Biochemist: The target is a methylated-DNA-[protein]-cysteine S-methyltransferase DNA binding domain-containing protein from the Terrabacteria group.

Target: MADKGFFGRVYDVVRQVPRGRVATYGQVAAMTGEPRRARYVGFAMHQSPGMAGGVPCHRIVFADGRLAPGFAFGGPDAQRDLLEGEGVGFLPDGRVDLAHFRWEA

Starting nanobody, numbered sequentially: QVQLVESGGGLVQAGGSLRLSCAASGFTTDDYITAWFRRAPGKEREFVAAISYRGDLTFYTDSVKGRFTISRDHAKNTVSLQMNSLRPEDTAVYYCATVELETLAGYWGQGTRVTVSA

A model of the two together, with the target as the first chain:
Amino acid sequence: MADKGFFGRVYDVVRQVPRGRVATYGQVAAMTGEPRRARYVGFAMHQSPGMAGGVPCHRIVFADGRLAPGFAFGGPDAQRDLLEGEGVGFLPDGRVDLAHFRWEA
Amino acid sequence: QVQLVESGGGLVQAGGSLRLSCAASGFTTDDYITAWFRRAPGKEREFVAAISYRGDLTFYTDSVKGRFTISRDHAKNTVSLQMNSLRPEDTAVYYCATVELETLAGYWGQGTRVTVSA
């Protein structure tokens, strides 16, 4: 089997984020062994063959808990709806409450 | 306004090489990545390769690793895709795109056709 590239490692990490928890782009990049590539995680997820394969990209947020402005299927409002449906809590300013909902892998 | 112009497509025999070029103006920051995508007949568009603005990071889909090389020439504002050891399954229209990393908004070229004959 050929070695997975960065994109494949991103998908493997994101699949591990449990329902009801979030991870940051930086956390995903670090778990791939490539902590300096955090800003490319979103691009990698967008190229996922697993829109049908269940890569839960809605569970990935910025380091301060902000939602992704480029989130597919309706932007940050759609991402918020998905996360709230999983029981994820938000601060008054619209950021995810990372203190309580960040995934501790 | 951002402009992307692809060139270099054509007909080549299997085992041959071809070099695609993308002239891209208006992209001068780390906020963007430049990528090649392809669409084979009857298939969805798929990612091929990408290069960071600085040129220090490259990304490849598994099927092209070791055969294709993406590179950037900052002086000419071009991104190139050197395609070696071409196979008939590489036959596709190849698109250059420049993608904003935060929003994933993309600017796309018109495409250039690559046909690899057996």

Structural biologist: All structures and binding changes here are computational predictions, not measurements.

Biochemist: What does D30S+L57I+T103R do to the nanobody?

Structural biologist: D30 forms a salt bridge with target R39, L57 touches target R37 and Y40, and T103 grazes target G70. Computed binding goes down sharply. No reliable pose emerges, so blaming the lost charge is conjecture. The starting design remains the reference.

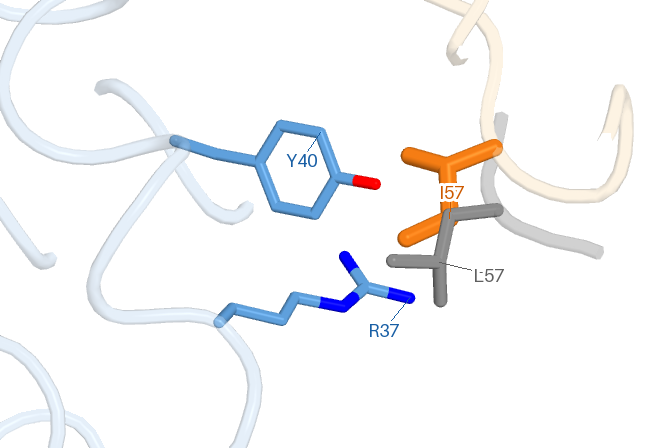
L57I beside target R37 and Y40, with the old side chain gray, the new orange and the target blue. Only one of the repeated predictions is pictured each time, with dashes for its possible hydrogen bonds; a bond that most other predictions lack is treated as absent in the text.

Biochemist: And S52M+E102M+L104Y?

Structural biologist: S52 meets target Y40, E102 target F62, and L104 target G42, F43 and H46. This candidate comes out far behind in the prediction, with no dependable placement. Bulkier side chains may crowd the interface.

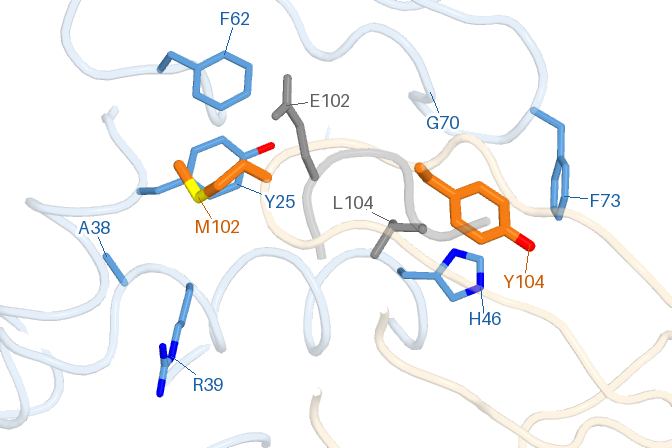
L104Y+E102M near target Y25, H46 and F62.

Biochemist: What about D30W+T58Y+E102D?

Structural biologist: D30 pairs with target R39 and E102 touches target F62; T58 has no steady partner. Predicted binding is much weaker, and the pose too uncertain to explain why.

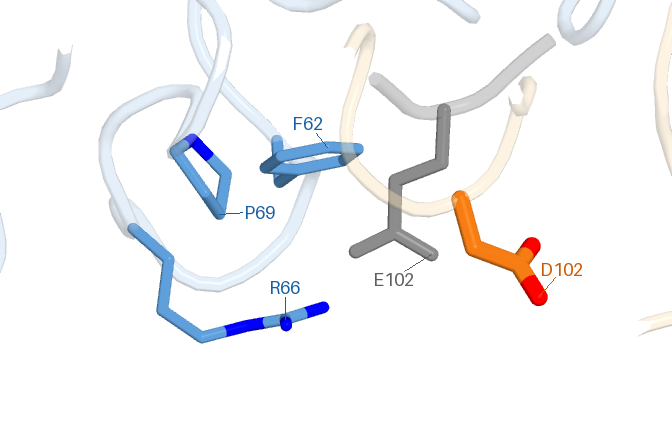
E102D near target F62, R66 and P69.

Biochemist: How does I33V+L57I+L104V fare?

Structural biologist: Between them, the old residues cover target R37, Y40, G42, F43 and H46. The set is computed to be strongly unfavorable. No convincing pose remains, suggesting that shape matters even among similar hydrophobic residues.

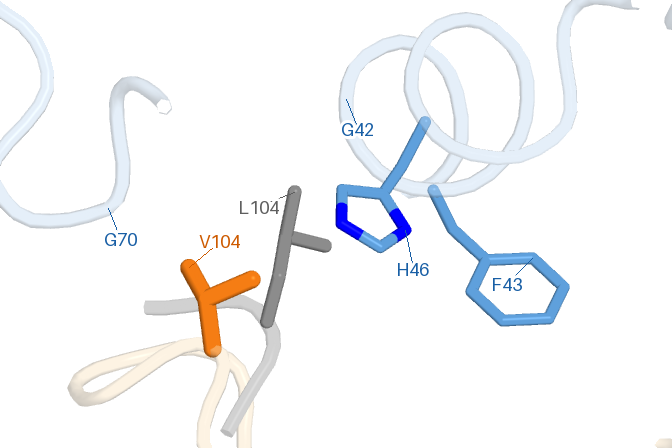
L104V overlaid on the earlier pose, with target G42, F43 and H46.

Biochemist: And L57E+L101T+L104M?

Structural biologist: L57 lies against target R37 and Y40, L101 against target R39 and Y40, and L104 against target G42, F43 and H46. Computed binding goes up, making this the reference. E57 forms a salt bridge with target R37, T101 hydrogen-bonds to the target backbone at R39 and F43, and M104 keeps target F43 and H46. The added polar pairing probably helps, though no substitution is isolated.

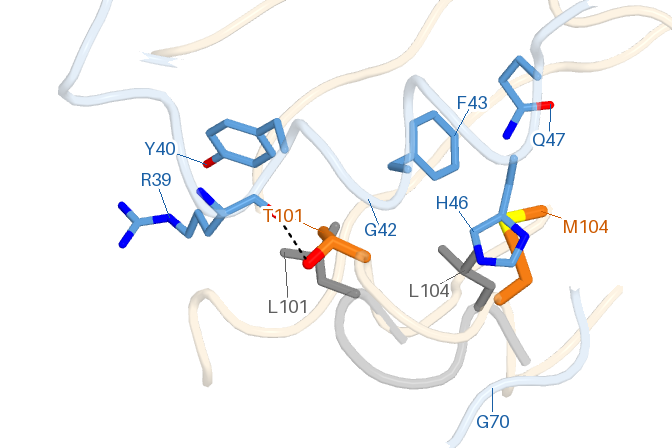
L101T+L104M against target R39, Y40, F43 and H46.

Biochemist: What happens with V99F+A105F+G106F?

Structural biologist: Only V99 has a steady partner, target F43. The candidate comes out ahead in the prediction and becomes the reference. In a shifted pose, F99 covers target G42, F43 and H46, and F106 covers target F43, H46 and Q47, while F105 makes no lasting contact. Binder E57 also reaches target R39. The new rings plausibly bury more of the target helix.

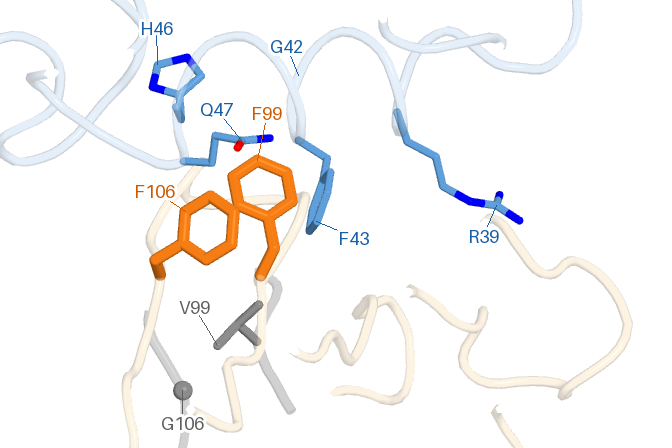
V99F+G106F against target G42, F43, H46 and Q47.

Biochemist: And A50I+F59V+F99N?

Structural biologist: A50 grazes target F43, F59 spans target F6, F7, R37 and Y40, and F99 covers target G42, F43 and H46. Predicted binding is far weaker. The pose moves and I50 gains contacts, but V59 keeps only target Y40 and N99 only target F43. Losing both rings likely outweighs the gain.

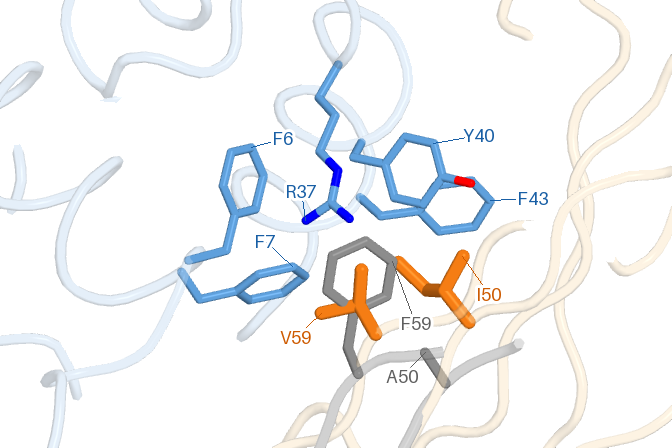
F59V+A50I near target F6, F7, Y40 and F43.

Biochemist: What about T103R+M104L+F106D?

Structural biologist: T103 brushes target P69, M104 now nestles among target Y25, G42, H46, F62 and A68, and F106 covers target F43, H46 and Q47. Computed binding goes down steeply, leaving no trustworthy pose. Burying a charge in place of a ring could be costly.

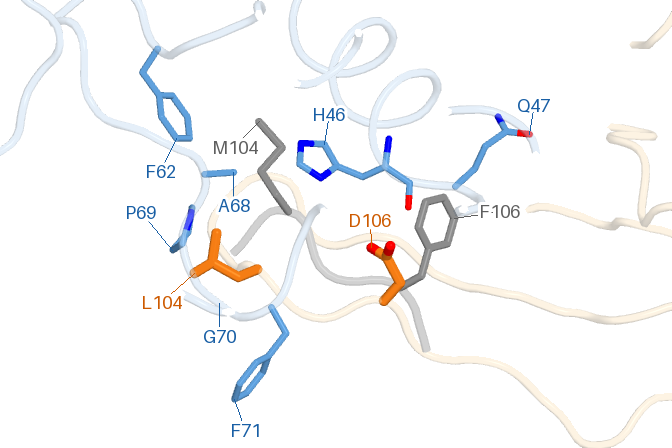
M104L+F106D overlaid on the earlier pose, with target H46, Q47 and F62.

Biochemist: And E57S+F99W+F106Y?

Structural biologist: E57 engages target R37, R39 and Y40, while both phenylalanines contact target F43 and H46. This is predicted to weaken binding greatly. Without a reliable pose, lost salt bridges and oversized rings are both possible causes.

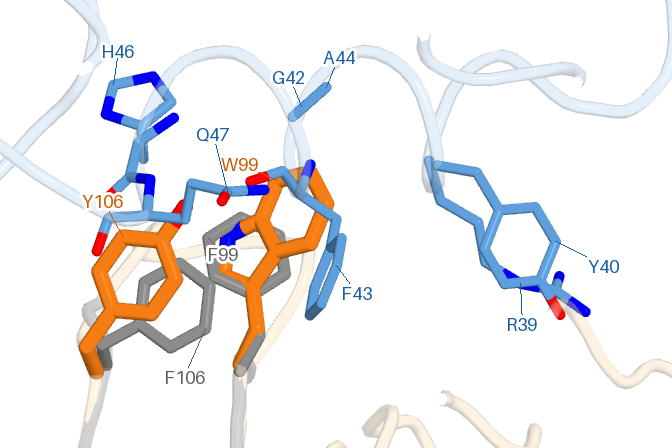
F99W+F106Y overlaid on the earlier pose, with target F43, H46 and Q47.

Biochemist: How does R54S+M104L+F105T compare?

Structural biologist: R54 and F105 lack steady partners; M104 occupies the target pocket around Y25 and F62. It comes out behind in the prediction. L104 touches target F62, A68 and P69 but loses Y25, G42 and H46, so branched leucine may lack methionine's reach.

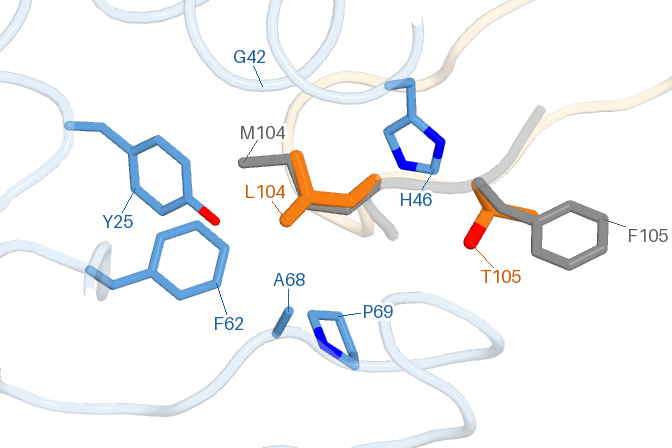
M104L+F105T near target Y25, F62, A68 and P69.

Biochemist: And R54S+E102R+M104G?

Structural biologist: R54 has no regular contact, E102 brushes target P69, and M104 fills that pocket. Predicted binding is much weaker. R102 grazes target R66, and G104 only skims target F62, P69 and G70. Emptying the pocket is the likely cost.

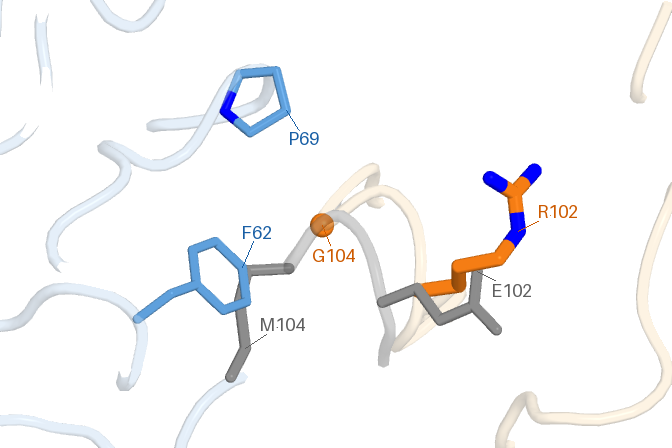
M104G+E102R near target F62 and P69, with the old binder overlaid on the new pose.

Biochemist: What does E57L+F99V+F106G do?

Structural biologist: E57 pairs with target R37 and R39, and the rings cover target F43 and H46. Restoring these starting residues is computed to be highly unfavorable. No pose is dependable, consistent with losing charge pairing and aromatic packing together.

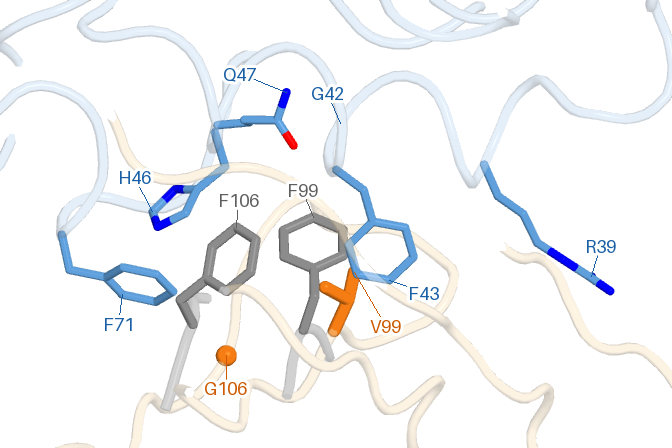
F99V+F106G near target G42, F43, H46 and Q47.

Biochemist: And T29S+E100D+E102R?

Structural biologist: T29 and E100 have no steady partners, and E102 just brushes target P69. Predicted binding is stronger, so this becomes the reference. S29 and D100 stay unengaged, and R102 grazes target F62 and R66. Elsewhere, binder M104 gains a backbone hydrogen bond with target H46, while binder E57 loses its bridge to target R39. The contacts don't clearly explain the gain.

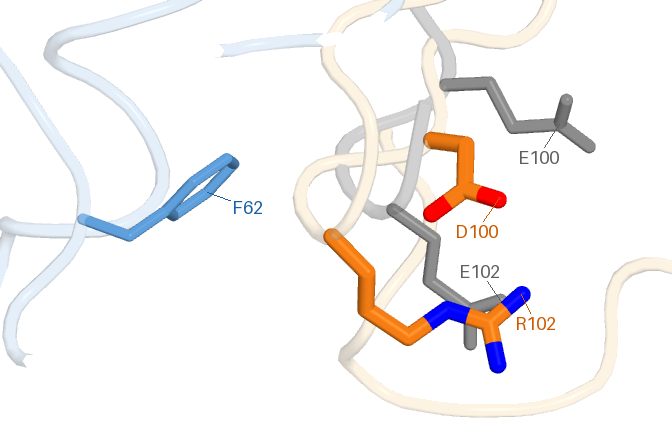
E102R+E100D near target F62.

Biochemist: What about S52L+E57F+F105L?

Structural biologist: S52 and E57 touch target Y40, E57 pairs with target R37, and F105 now rests on target P69 and G70. Computed binding goes down. Packing against target Y40 survives, but F57 cannot form the salt bridge and L105 loses target P69; either could matter.

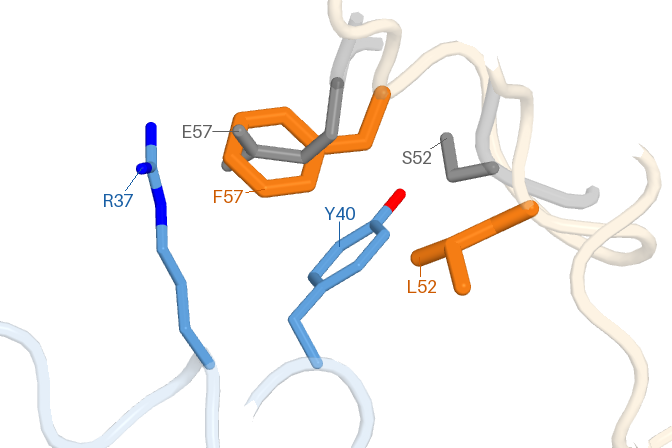
E57F+S52L beside target R37 and Y40.

Biochemist: And F99S+M104L+F105G?

Structural biologist: F99 covers target G42, F43 and H46, M104 fills the pocket, and F105 meets target P69 and G70. The candidate comes out far behind in the prediction. The pose shifts, leaving S99 on target F43, L104 on target F62 and P69, and G105 without a partner. Reduced hydrophobic burial probably explains it.

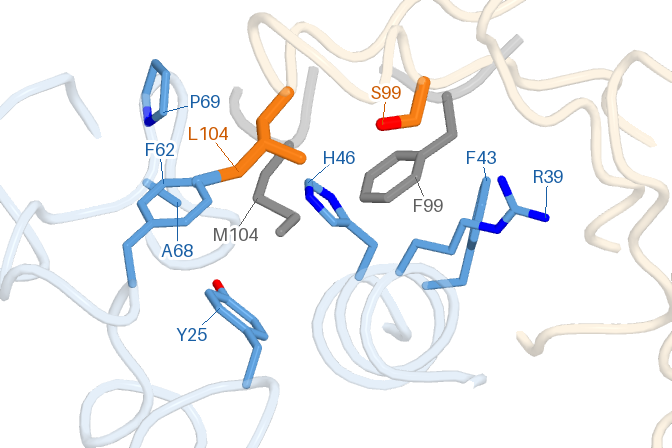
M104L+F99S near target Y25, F43, H46 and F62.

Biochemist: How does R54Y+E57D+R102V fare?

Structural biologist: R54 is unengaged, E57 meets target R37 and Y40, and R102 grazes target F62 and R66. The set is predicted to weaken binding. Yet D57 keeps the salt bridge, Y54 stays unengaged and V102 still brushes target F62, so the cause is unclear.

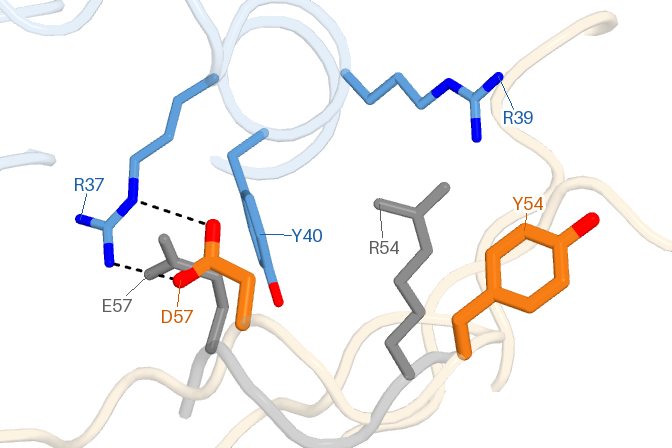
E57D+R54Y near target R37, R39 and Y40.

Biochemist: And T101Y+M104H+F105N?

Structural biologist: T101 touches target R39, M104 sits in the pocket, and F105 lies on target P69 and G70. Computed binding goes down sharply. Y101 adds target Y40 and H104 hydrogen-bonds to target H46, but H104 loses target G42, A68 and G70, and N105 only skims target G70. Polar side chains may suit this region poorly.

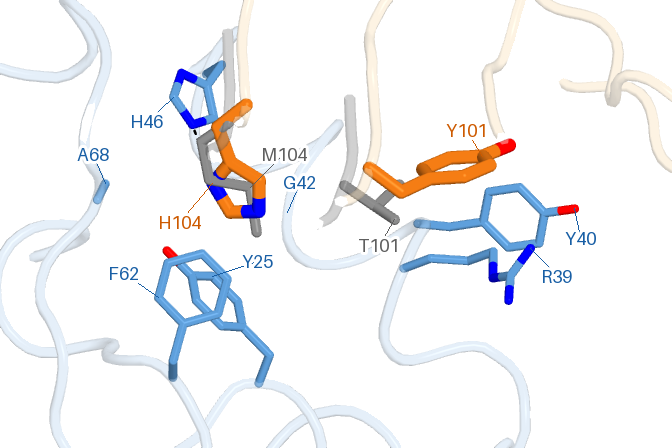
M104H+T101Y near target Y25, R39, H46 and F62.

Biochemist: What about S52W+E57D+F106N?

Structural biologist: S52 touches target Y40, E57 pairs with target R37, and F106 covers target F43 and H46. Predicted binding is far weaker. W52 and the D57 salt bridge move to target R39, while N106 merely brushes target H46 and G70. Losing the ring at 106 plausibly contributes.

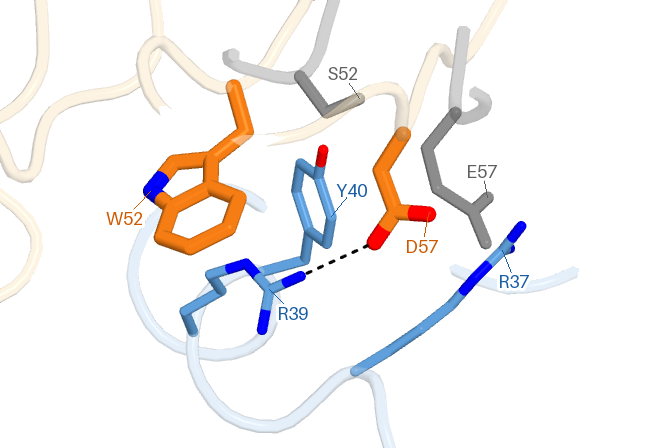
E57D+S52W beside target R37, R39 and Y40.

Biochemist: Which design is best overall?

Structural biologist: The one carrying T29S+L57E+V99F+E100D+L101T+E102R+L104M+A105F+G106F. Its predicted binding is far stronger than the starting design's, with moderate confidence in the interface.

Its sequence: QVQLVESGGGLVQAGGSLRLSCAASGFTSDDYITAWFRRAPGKEREFVAAISYRGDETFYTDSVKGRFTISRDHAKNTVSLQMNSLRPEDTAVYYCATFDTRTMFFYWGQGTRVTVSA

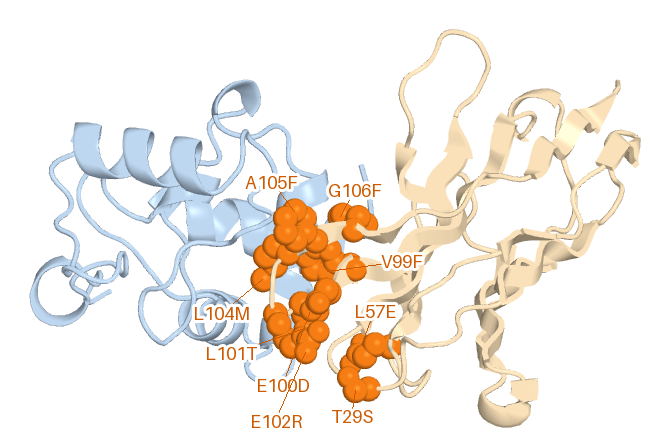
The final complex, with the target pale blue, the binder pale orange and changed side chains as orange spheres.

Biochemist: So what does this target want from a binder?

Structural biologist: The predictions favor hydrophobic coverage of the target helix bearing Y40, F43 and H46, using binder F99 and F106 alongside I33, F37 and F47, with binder F59 extending to target F6 and F7. They also favor a long, flexible methionine at binder 104 for the pocket by target Y25 and F62, phenylalanine at 105 against target P69 and G70, and glutamate at 57 opposite target R37.

Avoid small or polar replacements for those rings, shortening or branching at 104, and removing the charge at 57. Every candidate enlarging binder S52 also falls behind in the prediction. Because the substitutions come in groups, each single-position preference remains an inference.